# Side-chain swaps in a minibinder against the pyrophosphatase PpaX

The starting design was an 86-residue minibinder that lay against PpaX from Acidaminococcaceae through three of its helices and its C-terminal tail. All structures and changes in binding described here were predicted by computation, not measured.

Target sequence: MIKGIIFDFDGTLANTLPVIFACYDYSTEKVLGKKADRAPFIETFGLPLKICLTKVFGEETGSRICDEYRAYQELHHDELIQSFPKVKETLEQLQQMQIPMAVVTSKTTATCLRGARCLGIDNYFVTVIGSDIVKHPKPDAEPTRMALERLGMRPEETLCVGDAPFDIMSGKAAGCLTAAVKYTQVDAERFKSPATPDYWLTDLEDLILLVGEGTRRYQHY

Starting binder sequence: MKYELSDELDRKLYLLMAAVAMYSGDYEVYERAKSFLESQGFGYADEDSEEGRALIEALAEILSEYFDSEDELEAFMDLDDDDDIF

Modelled complex:
């Protein structure tokens, strides 16, 4: 029976892709004189931003684009960030069902809270565990274990929900049940062992049924 | 029975392991590298110590098939912890 939920933030609750592409379009246009093709940039996803840009554009040009990207992101992040459909409504229903919820994120705690406040969802979480308050970030179990402690939850009664293999690995390493969202930008093939989730969610609303009927198998692919 | 790592070195080694796993798409490599680190002997290491450099070098050897060059490895190790990872 699922009695608590730990969410990833980016790619799960928050849709940051509009922010990423707005920053990319702006920065490439400023440095190169025109917006660059997105496809080569997308092919580098999975790496730190600077490496993505230097792989596509070379060290000098990529670094200049990275500087402009970060400057634009700082000014415009709050207006560009979006939530995925039904996220706020789902979190509200889970709270009404008295399901304690936390966030485990690869961002700093402050950056995640800023995003959550922009989206109007910061009140739903008992705690937010950012990369800055752990020694070993995801996929290590540490951030998930810290969230479990702060929730007062046992791992076998807690569902970890994410959009990346690292979310699944962290949850499994902590002994939690795991779910991946189908709207992930990561190919489903990458969710093979050791990152095979227990559940796949078409959208976050599927959690309402899964939690309310935690003893029944949930539909997944 | 593990090396006690400085917080800085410990974070950088785990970041490197995570980045390589994401880049390669082979998430078993993360668990192999973590097992290597957890199996090391007794002592203290930081980034500048002979022991710290030896640990970095040994881990890089385990991960060598997953990055294009030592320049790429050095770039991962020099990244700001605040950088976005996609």
């Amino acid at each position: 029976m699922i009695k608590g939920i730990i969410f990833d933030f980016d790619g799960t609750l928050a849709n940051t892709l509009p922010v990423i592409f707005a920053c990319y379009d702006y920065s490439t246009e400023k440095v190169l004189g025109k917006k660059a093709d997105r496809a080569p940039f997308i092919e580098t996803f999975g790496l730190p931003l600077k490496i993505c840009l230097t792989k596509v554009f070379g060290e000098e040009t990529g670094s200049r684009i990275c500087d402009e990207y970060r400057a634009y992101q700082e000014l415009h992040h709050d207006e560009l960030i979006q939530s995925f459909p039904k996220v706020k409504e789902t979190l509200e229903q889970l709270q009404q069902m008295q399901i304690p919820m936390a966030v485990v994120t690869s961002k700093t705690t402050a950056t995640c809270l800023r995003g959550a406040r922009c989206l109007g969802i910061d009140n739903y979480f008992v705690t937010v565990i950012g990369s800055d308050i752990v020694k070993h970030p995801k996929p290590d179990a540490e951030p998930t274990r810290m969230a479990l402690e702060r929730l007062g939850m046992r791992p076998e009664e807690t569902l970890c929900v994410g959009d990346a293999p690292f979310d699944i690995m962290s949850g499994k390493a902590a002994g939690c049940l795991t779910a991946a969202v189908k709207y992930t930008q990561v190919d489903a093939e990458r969710f093979k062992s050791p990152a095979t989730p227990d559940y796949w969610l078409t959208d976050l609303e599927d959690l309402i049924l899964l939690v309310g009927e935690g003893t029944r198998r949930y539909q997944h692919y | 029975m593990k090396y006690e790592l400085s917080d800085e070195l410990d974070r950088k080694l785990y970041l490197l392991m995570a980045a390589v796993a994401m880049y390669s798409g082979d998430y078993e490599v993360y668990e192999r590298a973590k097992s290597f680190l957890e199996s090391q002997g007794f002592g203290y290491a930081d980034e500048d110590s002979e022991e710290g450099r030896a640990l970095i070098e040994a881990l890089a050897e385990i991960l060598s098939e997953y990055f294009d060059s030592e320049d790429e490895l050095e770039a991962f190790m020099d990244l700001d912890d605040d950088d976005d990872i996609f």

Binder helices 1 and 2 covered the target's His136, Pro139, Phe166 and Met169. Helix 4 rested on target Leu47, Pro48 and Ile51, and the tail placed Phe86 in a hydrophobic pocket lined by target Ile20, Phe41, Phe45, Leu49 and Cys52. Every swap below was made in the binder, starting from the running best.

## 1. Asp7Glu and Tyr23His

The predicted effect of Asp7Glu and Tyr23His on binding was neutral. In helix 1, Asp7 had only grazed target Lys135, and glutamate found no lasting partner. His23 lay against target Leu47 as tyrosine had, suggesting that a smaller ring sufficed.

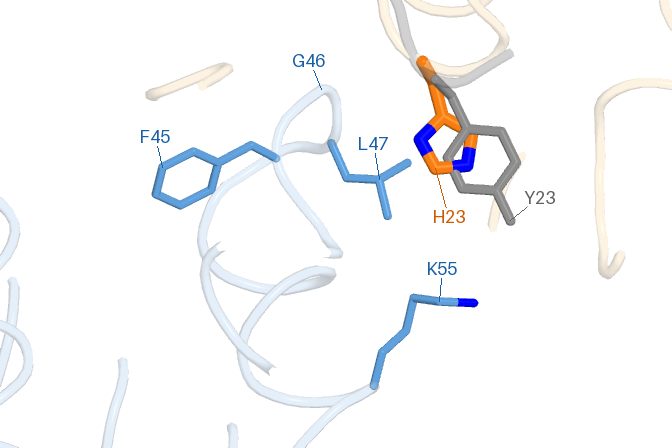
Tyr23His beside target Leu47 and Lys55, with the old side chain gray, the new one orange and target residues blue. These views use one predicted model apiece and draw its polar contacts as dashes; the text goes by what most predictions agree on, which may be fewer bonds.

## 2. Tyr30Asn and Phe86Met

Tyr30Asn with Phe86Met likely disfavored complex formation, and strongly so. The variant could not be placed reliably on the target. Tyr30, in helix 2, had covered target Pro139 and Met169, while Phe86 had filled the pocket; losing either ring could have been responsible.

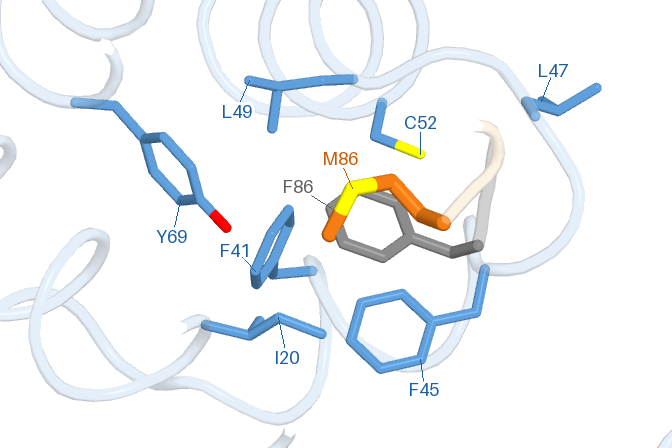
Phe86Met among target Ile20, Phe41, Phe45, Leu49 and Cys52.

## 3. Asp10Ser and Arg11Leu

Carrying Asp10Ser and Arg11Leu, the binder was essentially unchanged in predicted binding. Position 10 traded a hydrogen bond to target His136 for one to the Lys135 backbone. Position 11 gave up its bond to the target's Ser131 backbone and leaned on Pro137 instead. These exchanges in helix 1 may have balanced out.

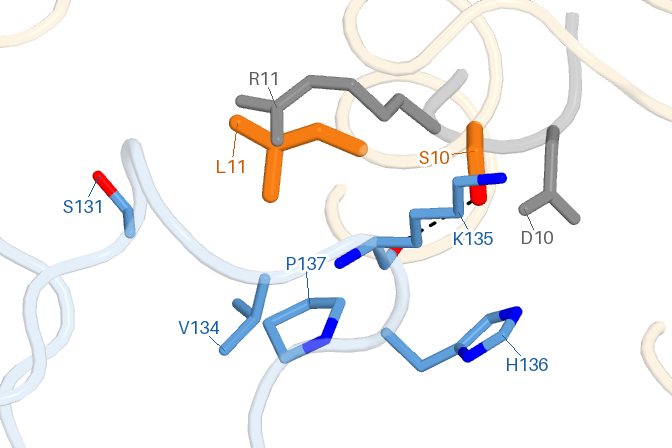
Asp10Ser and Arg11Leu near target Ser131, Lys135, His136 and Pro137.

## 4. Ala18Arg and Phe76Met

Against the running best, Ala18Arg with Phe76Met likely tied on binding. Arg18 kept alanine's contact with target Phe166, reached Pro137 and Pro139, and hydrogen-bonded to the Lys138 backbone. In helix 4, Met76 retained target Ile51 but lost Leu47 and Pro48, possibly cancelling any gain.

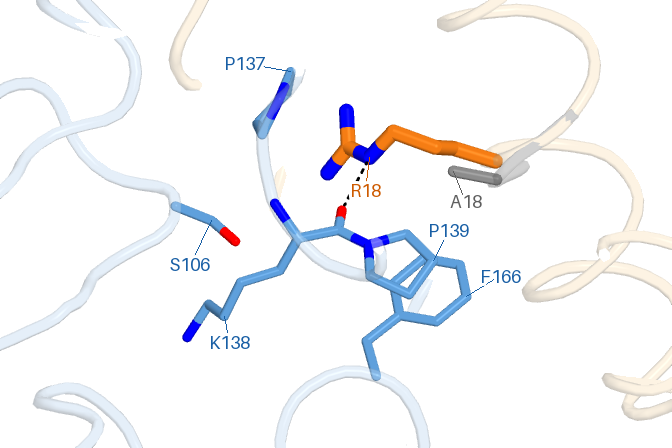
Ala18Arg beside target Pro137, Lys138, Pro139 and Phe166.

## 5. Glu72Asp and Ile85Glu

The Glu72Asp, Ile85Glu variant's predicted affinity was maintained. Asp72 preserved helix 4's salt bridge to target Lys55. Tail position 85 left target Pro48, forming a salt bridge with Lys107 and hydrogen bonds with Tyr69, Gln73 and His77. It also approached the target's Asp10, whose like charge may have offset these additions.

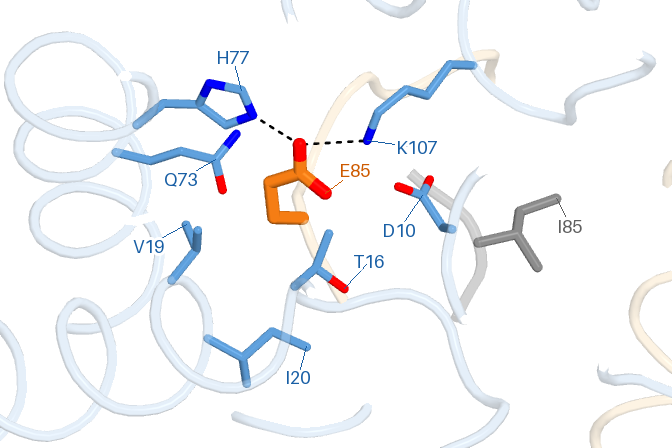
Ile85Glu near target Asp10, Gln73, His77 and Lys107, with the old binder laid onto the new pose.

## 6. Met22Asn and Phe76Leu

The predicted effect of Met22Asn and Phe76Leu on binding was favorable, and this variant became the running best. Asn22, in helix 1, kept methionine's contacts with target Gly46, Phe166 and Arg190, and its amide added a hydrogen bond to the Gly46 backbone. Leu76 touched only target Pro48. The new bond was a plausible contributor, although neither swap was tested alone.

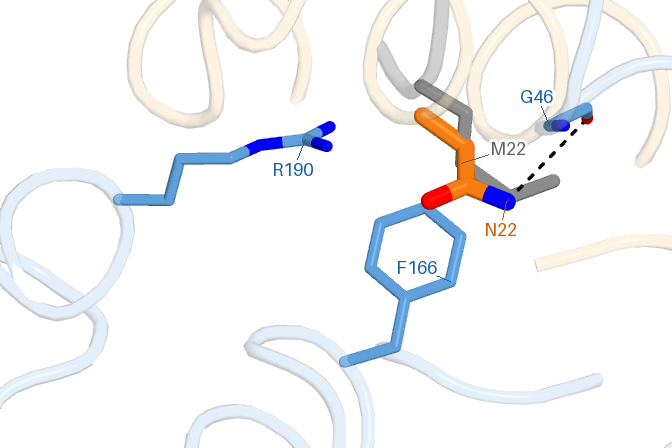
Met22Asn between target Gly46, Phe166 and Arg190.

## 7. Ile85Val and Phe86Ile

Ile85Val with Phe86Ile likely left complex formation unaffected. In the running best's model, Ile85 had taken over part of the pocket, leaving Phe86 at its edge. Now Val85 lay on target Gly46 and Leu47, while Ile86 filled the pocket and made backbone hydrogen bonds to both. One hydrophobic occupant had apparently replaced another.

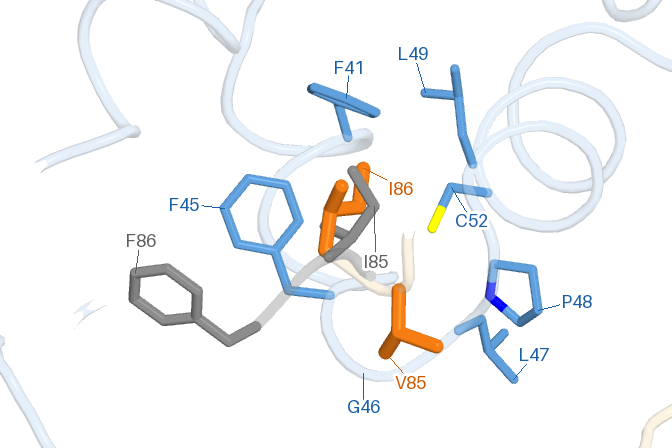
Ile85Val and Phe86Ile beside target Phe41, Phe45, Gly46, Leu47, Leu49 and Cys52.

## 8. Tyr27Val, Tyr30Lys, Glu31Ala and Asp83Glu

Carrying Tyr27Val, Tyr30Lys, Glu31Ala and Asp83Glu, the binder was severely impaired in predicted binding, and no dependable pose emerged. Tyr27 had spanned target Pro165, Phe166, Met169 and Pro194 and hydrogen-bonded to Arg190, while Tyr30 had covered Pro139. Since Glu31 and Asp83 had scarcely met the target, removal of the helix 2 rings seemed the likelier cause.

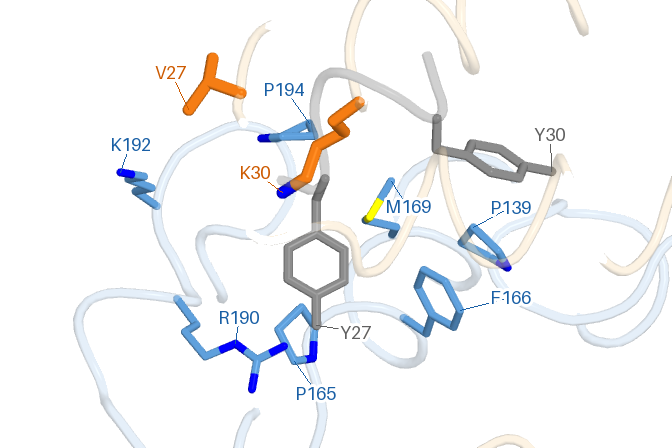
Tyr27Val and Tyr30Lys near target Pro139, Phe166, Met169 and Pro194, with the variant laid onto the earlier pose.

## 9. Arg11Tyr and Tyr14Thr

Against the running best, Arg11Tyr with Tyr14Thr likely lost on binding. Tyr11 rested on target Ser131 and Pro137 without arginine's hydrogen bonds to the Ser131 and Val134 backbone. Thr14 kept target His136 and added Pro137, but binder Ala21 and Tyr27 lost Phe166. Leucine had been tolerated at position 11, so the missing bonds alone seemed an insufficient explanation.

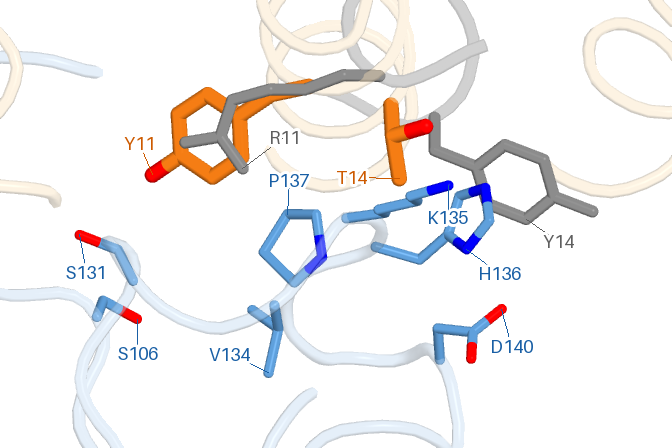
Arg11Tyr and Tyr14Thr beside target Ser131, Val134, His136 and Pro137.

## 10. Phe67Leu and Asp84Glu

The Phe67Leu, Asp84Glu variant's predicted affinity increased, making it the running best. Loop position 67 lost a faint contact with target Leu47. Asp84 had lacked a steady partner in the preceding model, and the longer Glu84 merely brushed target Leu47, Pro48, Leu49 and Lys107. These contacts did not explain the gain.

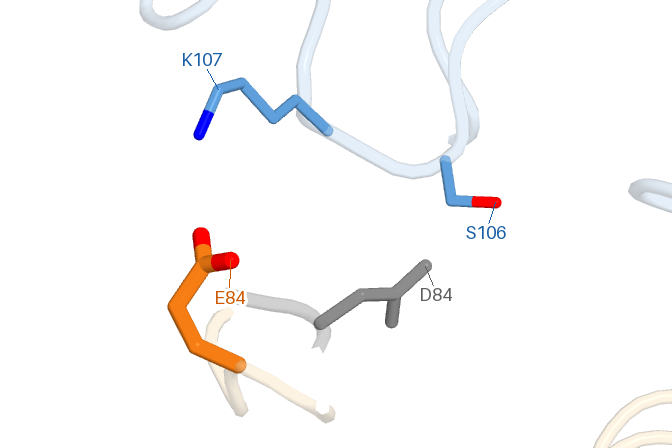
Asp84Glu near target Ser106 and Lys107.

## 11. Tyr14Phe, Tyr30Val, Lys34Gln and Asp81Gln

The predicted effect of Tyr14Phe, Tyr30Val, Lys34Gln and Asp81Gln was highly detrimental. Phe14 spread from target His136 onto Pro137, Pro139 and Asp140, and tail residue Gln81 made only glancing contacts. However, Val30 no longer reached target Pro139 or Met169, and uncharged Gln34 lost the salt bridge to Asp140, which probably loosened helix 2.

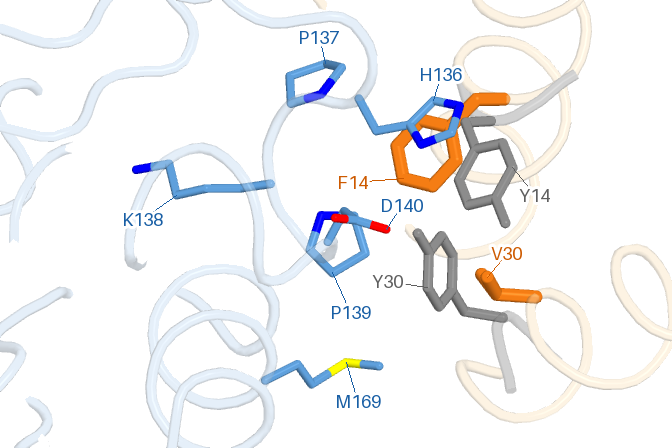
Tyr14Phe and Tyr30Val near target His136, Pro139, Asp140 and Met169.

## 12. Ala21Arg, Glu28Asp, Ile85Val and Phe86Gln

Ala21Arg, Glu28Asp, Ile85Val and Phe86Gln together likely disfavored complex formation by a wide margin, leaving the pose uncertain. Glu28 had been peripheral, and Val85 had been tolerated before. Arginine may have crowded target Phe166, where Ala21 had sat, and polar glutamine was presumably ill suited to the hydrophobic pocket.

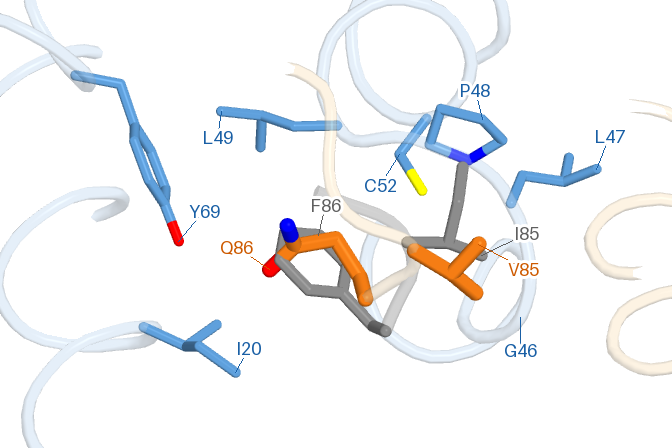
Ile85Val and Phe86Gln beside target Ile20, Leu47, Pro48, Leu49 and Cys52.

## 13. Tyr14Trp and Asn22Phe

Carrying Tyr14Trp and Asn22Phe, the binder was greatly impaired in predicted binding. Trp14 kept target His136 and hydrogen-bonded to the Pro137 backbone, while Phe22 turned from target Phe166 toward Phe45, Gly46 and Leu47. Binder Arg11, Leu15 and Tyr27 each lost a contact, suggesting that the bulkier rings disturbed the seating of helix 1.

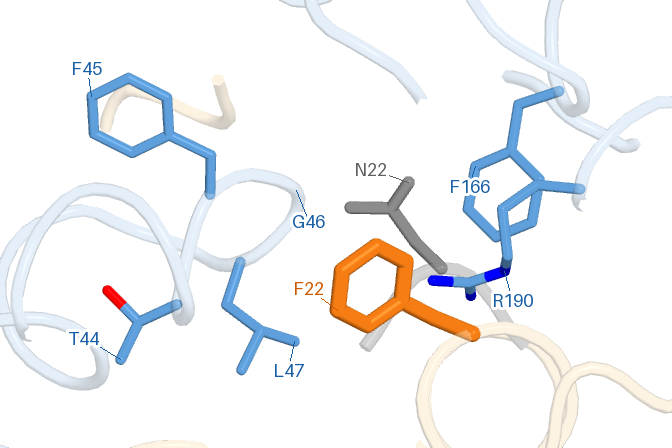
Asn22Phe among target Phe45, Gly46, Leu47, Phe166 and Arg190.

## 14. Glu50Pro, Met77Tyr, Leu79Ala and Phe86Ile

Against the running best, the combination of Glu50Pro, Met77Tyr, Leu79Ala and Phe86Ile likely won on binding, and it was carried forward. Positions 50 and 77, in helices 3 and 4, had no stable target contacts before or after. Position 79 moved from target Pro48 to Ile51. Ile86 occupied the pocket and made a backbone hydrogen bond with target Leu47, while binder Asp83 bonded to the Leu49 and Lys50 backbone. A better-seated tail was plausible, but Ile86 had also appeared in the tie at step 7 and could not be credited alone.

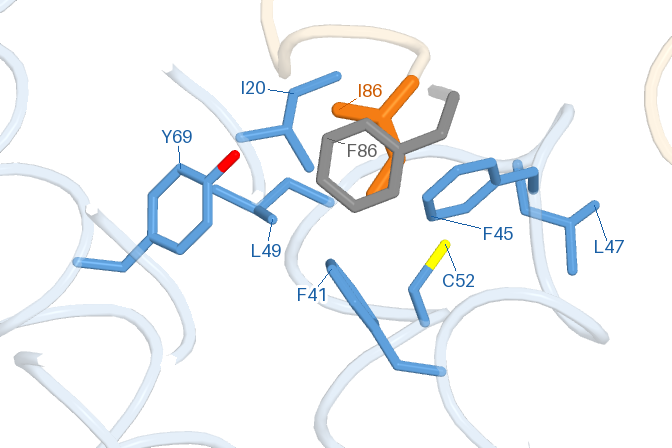
Phe86Ile among target Ile20, Phe45, Leu47, Leu49 and Cys52.

## 15. Glu70Asp and Ile85Val

The Glu70Asp, Ile85Val variant's predicted affinity was maintained. Neither acid at position 70 in helix 4 engaged the target. The shorter Val85 kept target Gly46 but lost Leu47 and Pro48, apparently at little cost.

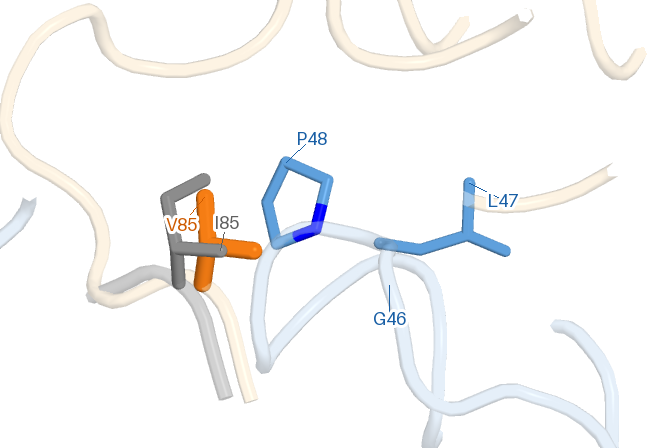
Ile85Val beside target Gly46, Leu47 and Pro48.

## 16. Glu72Leu and Glu84Asp

The predicted effect of Glu72Leu and Glu84Asp was strongly detrimental. Leu72 could not form the salt bridge to target Lys55. Asp84 kept a hydrogen bond to target Gln73 and paired with Lys107, but lost its backbone bond with Leu49. The binder shifted, and helix 1 shed several contacts. Either swap might have triggered the movement.

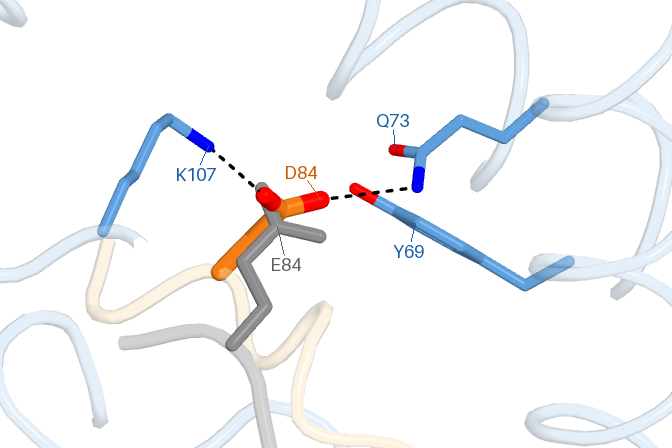
Glu84Asp near target Tyr69, Gln73 and Lys107.

## What the predictions favored

The best design overall came from step 14. It combined Met22Asn, Glu50Pro, Phe67Leu, Phe76Leu, Met77Tyr, Leu79Ala, Asp84Glu and Phe86Ile, with a confidently modelled interface and far better predicted binding than the start.

Final binder sequence: MKYELSDELDRKLYLLMAAVANYSGDYEVYERAKSFLESQGFGYADEDSPEGRALIEALAEILSEYLDSEDELEALYDADDDDEII

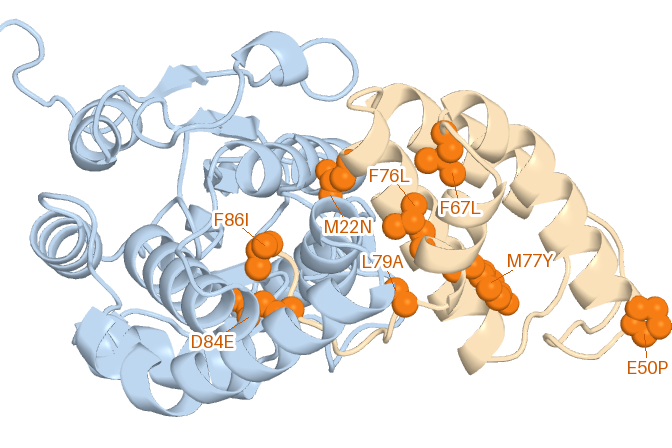
The final complex, with the target pale blue, the binder pale orange and side chains differing from the start as orange spheres.

Because swaps always came in groups, the preferences at single positions remained inferences. The predictions favored binder tyrosines at 27 and 30 over the target's Pro139, Phe166 and Met169, and isoleucine or phenylalanine at 86 for the hydrophobic pocket. Along helix 1, they favored Tyr14 against target His136, a small residue at 21 against Phe166, and asparagine at 22 bonding to the Gly46 backbone. They also favored binder Lys34 opposite target Asp140, an acid at 72 opposite Lys55, and Asp83 and Glu84 holding the tail against the Leu49 backbone. Binder positions 7, 10, 18, 23, 70 and 85 tolerated the changes tried.

The swaps to avoid were those accompanying large predicted losses: removing either helix 2 tyrosine, placing glutamine or methionine at 86, introducing arginine at 21 or bulkier rings at 14 and 22, and neutralizing the charge at 34 or 72.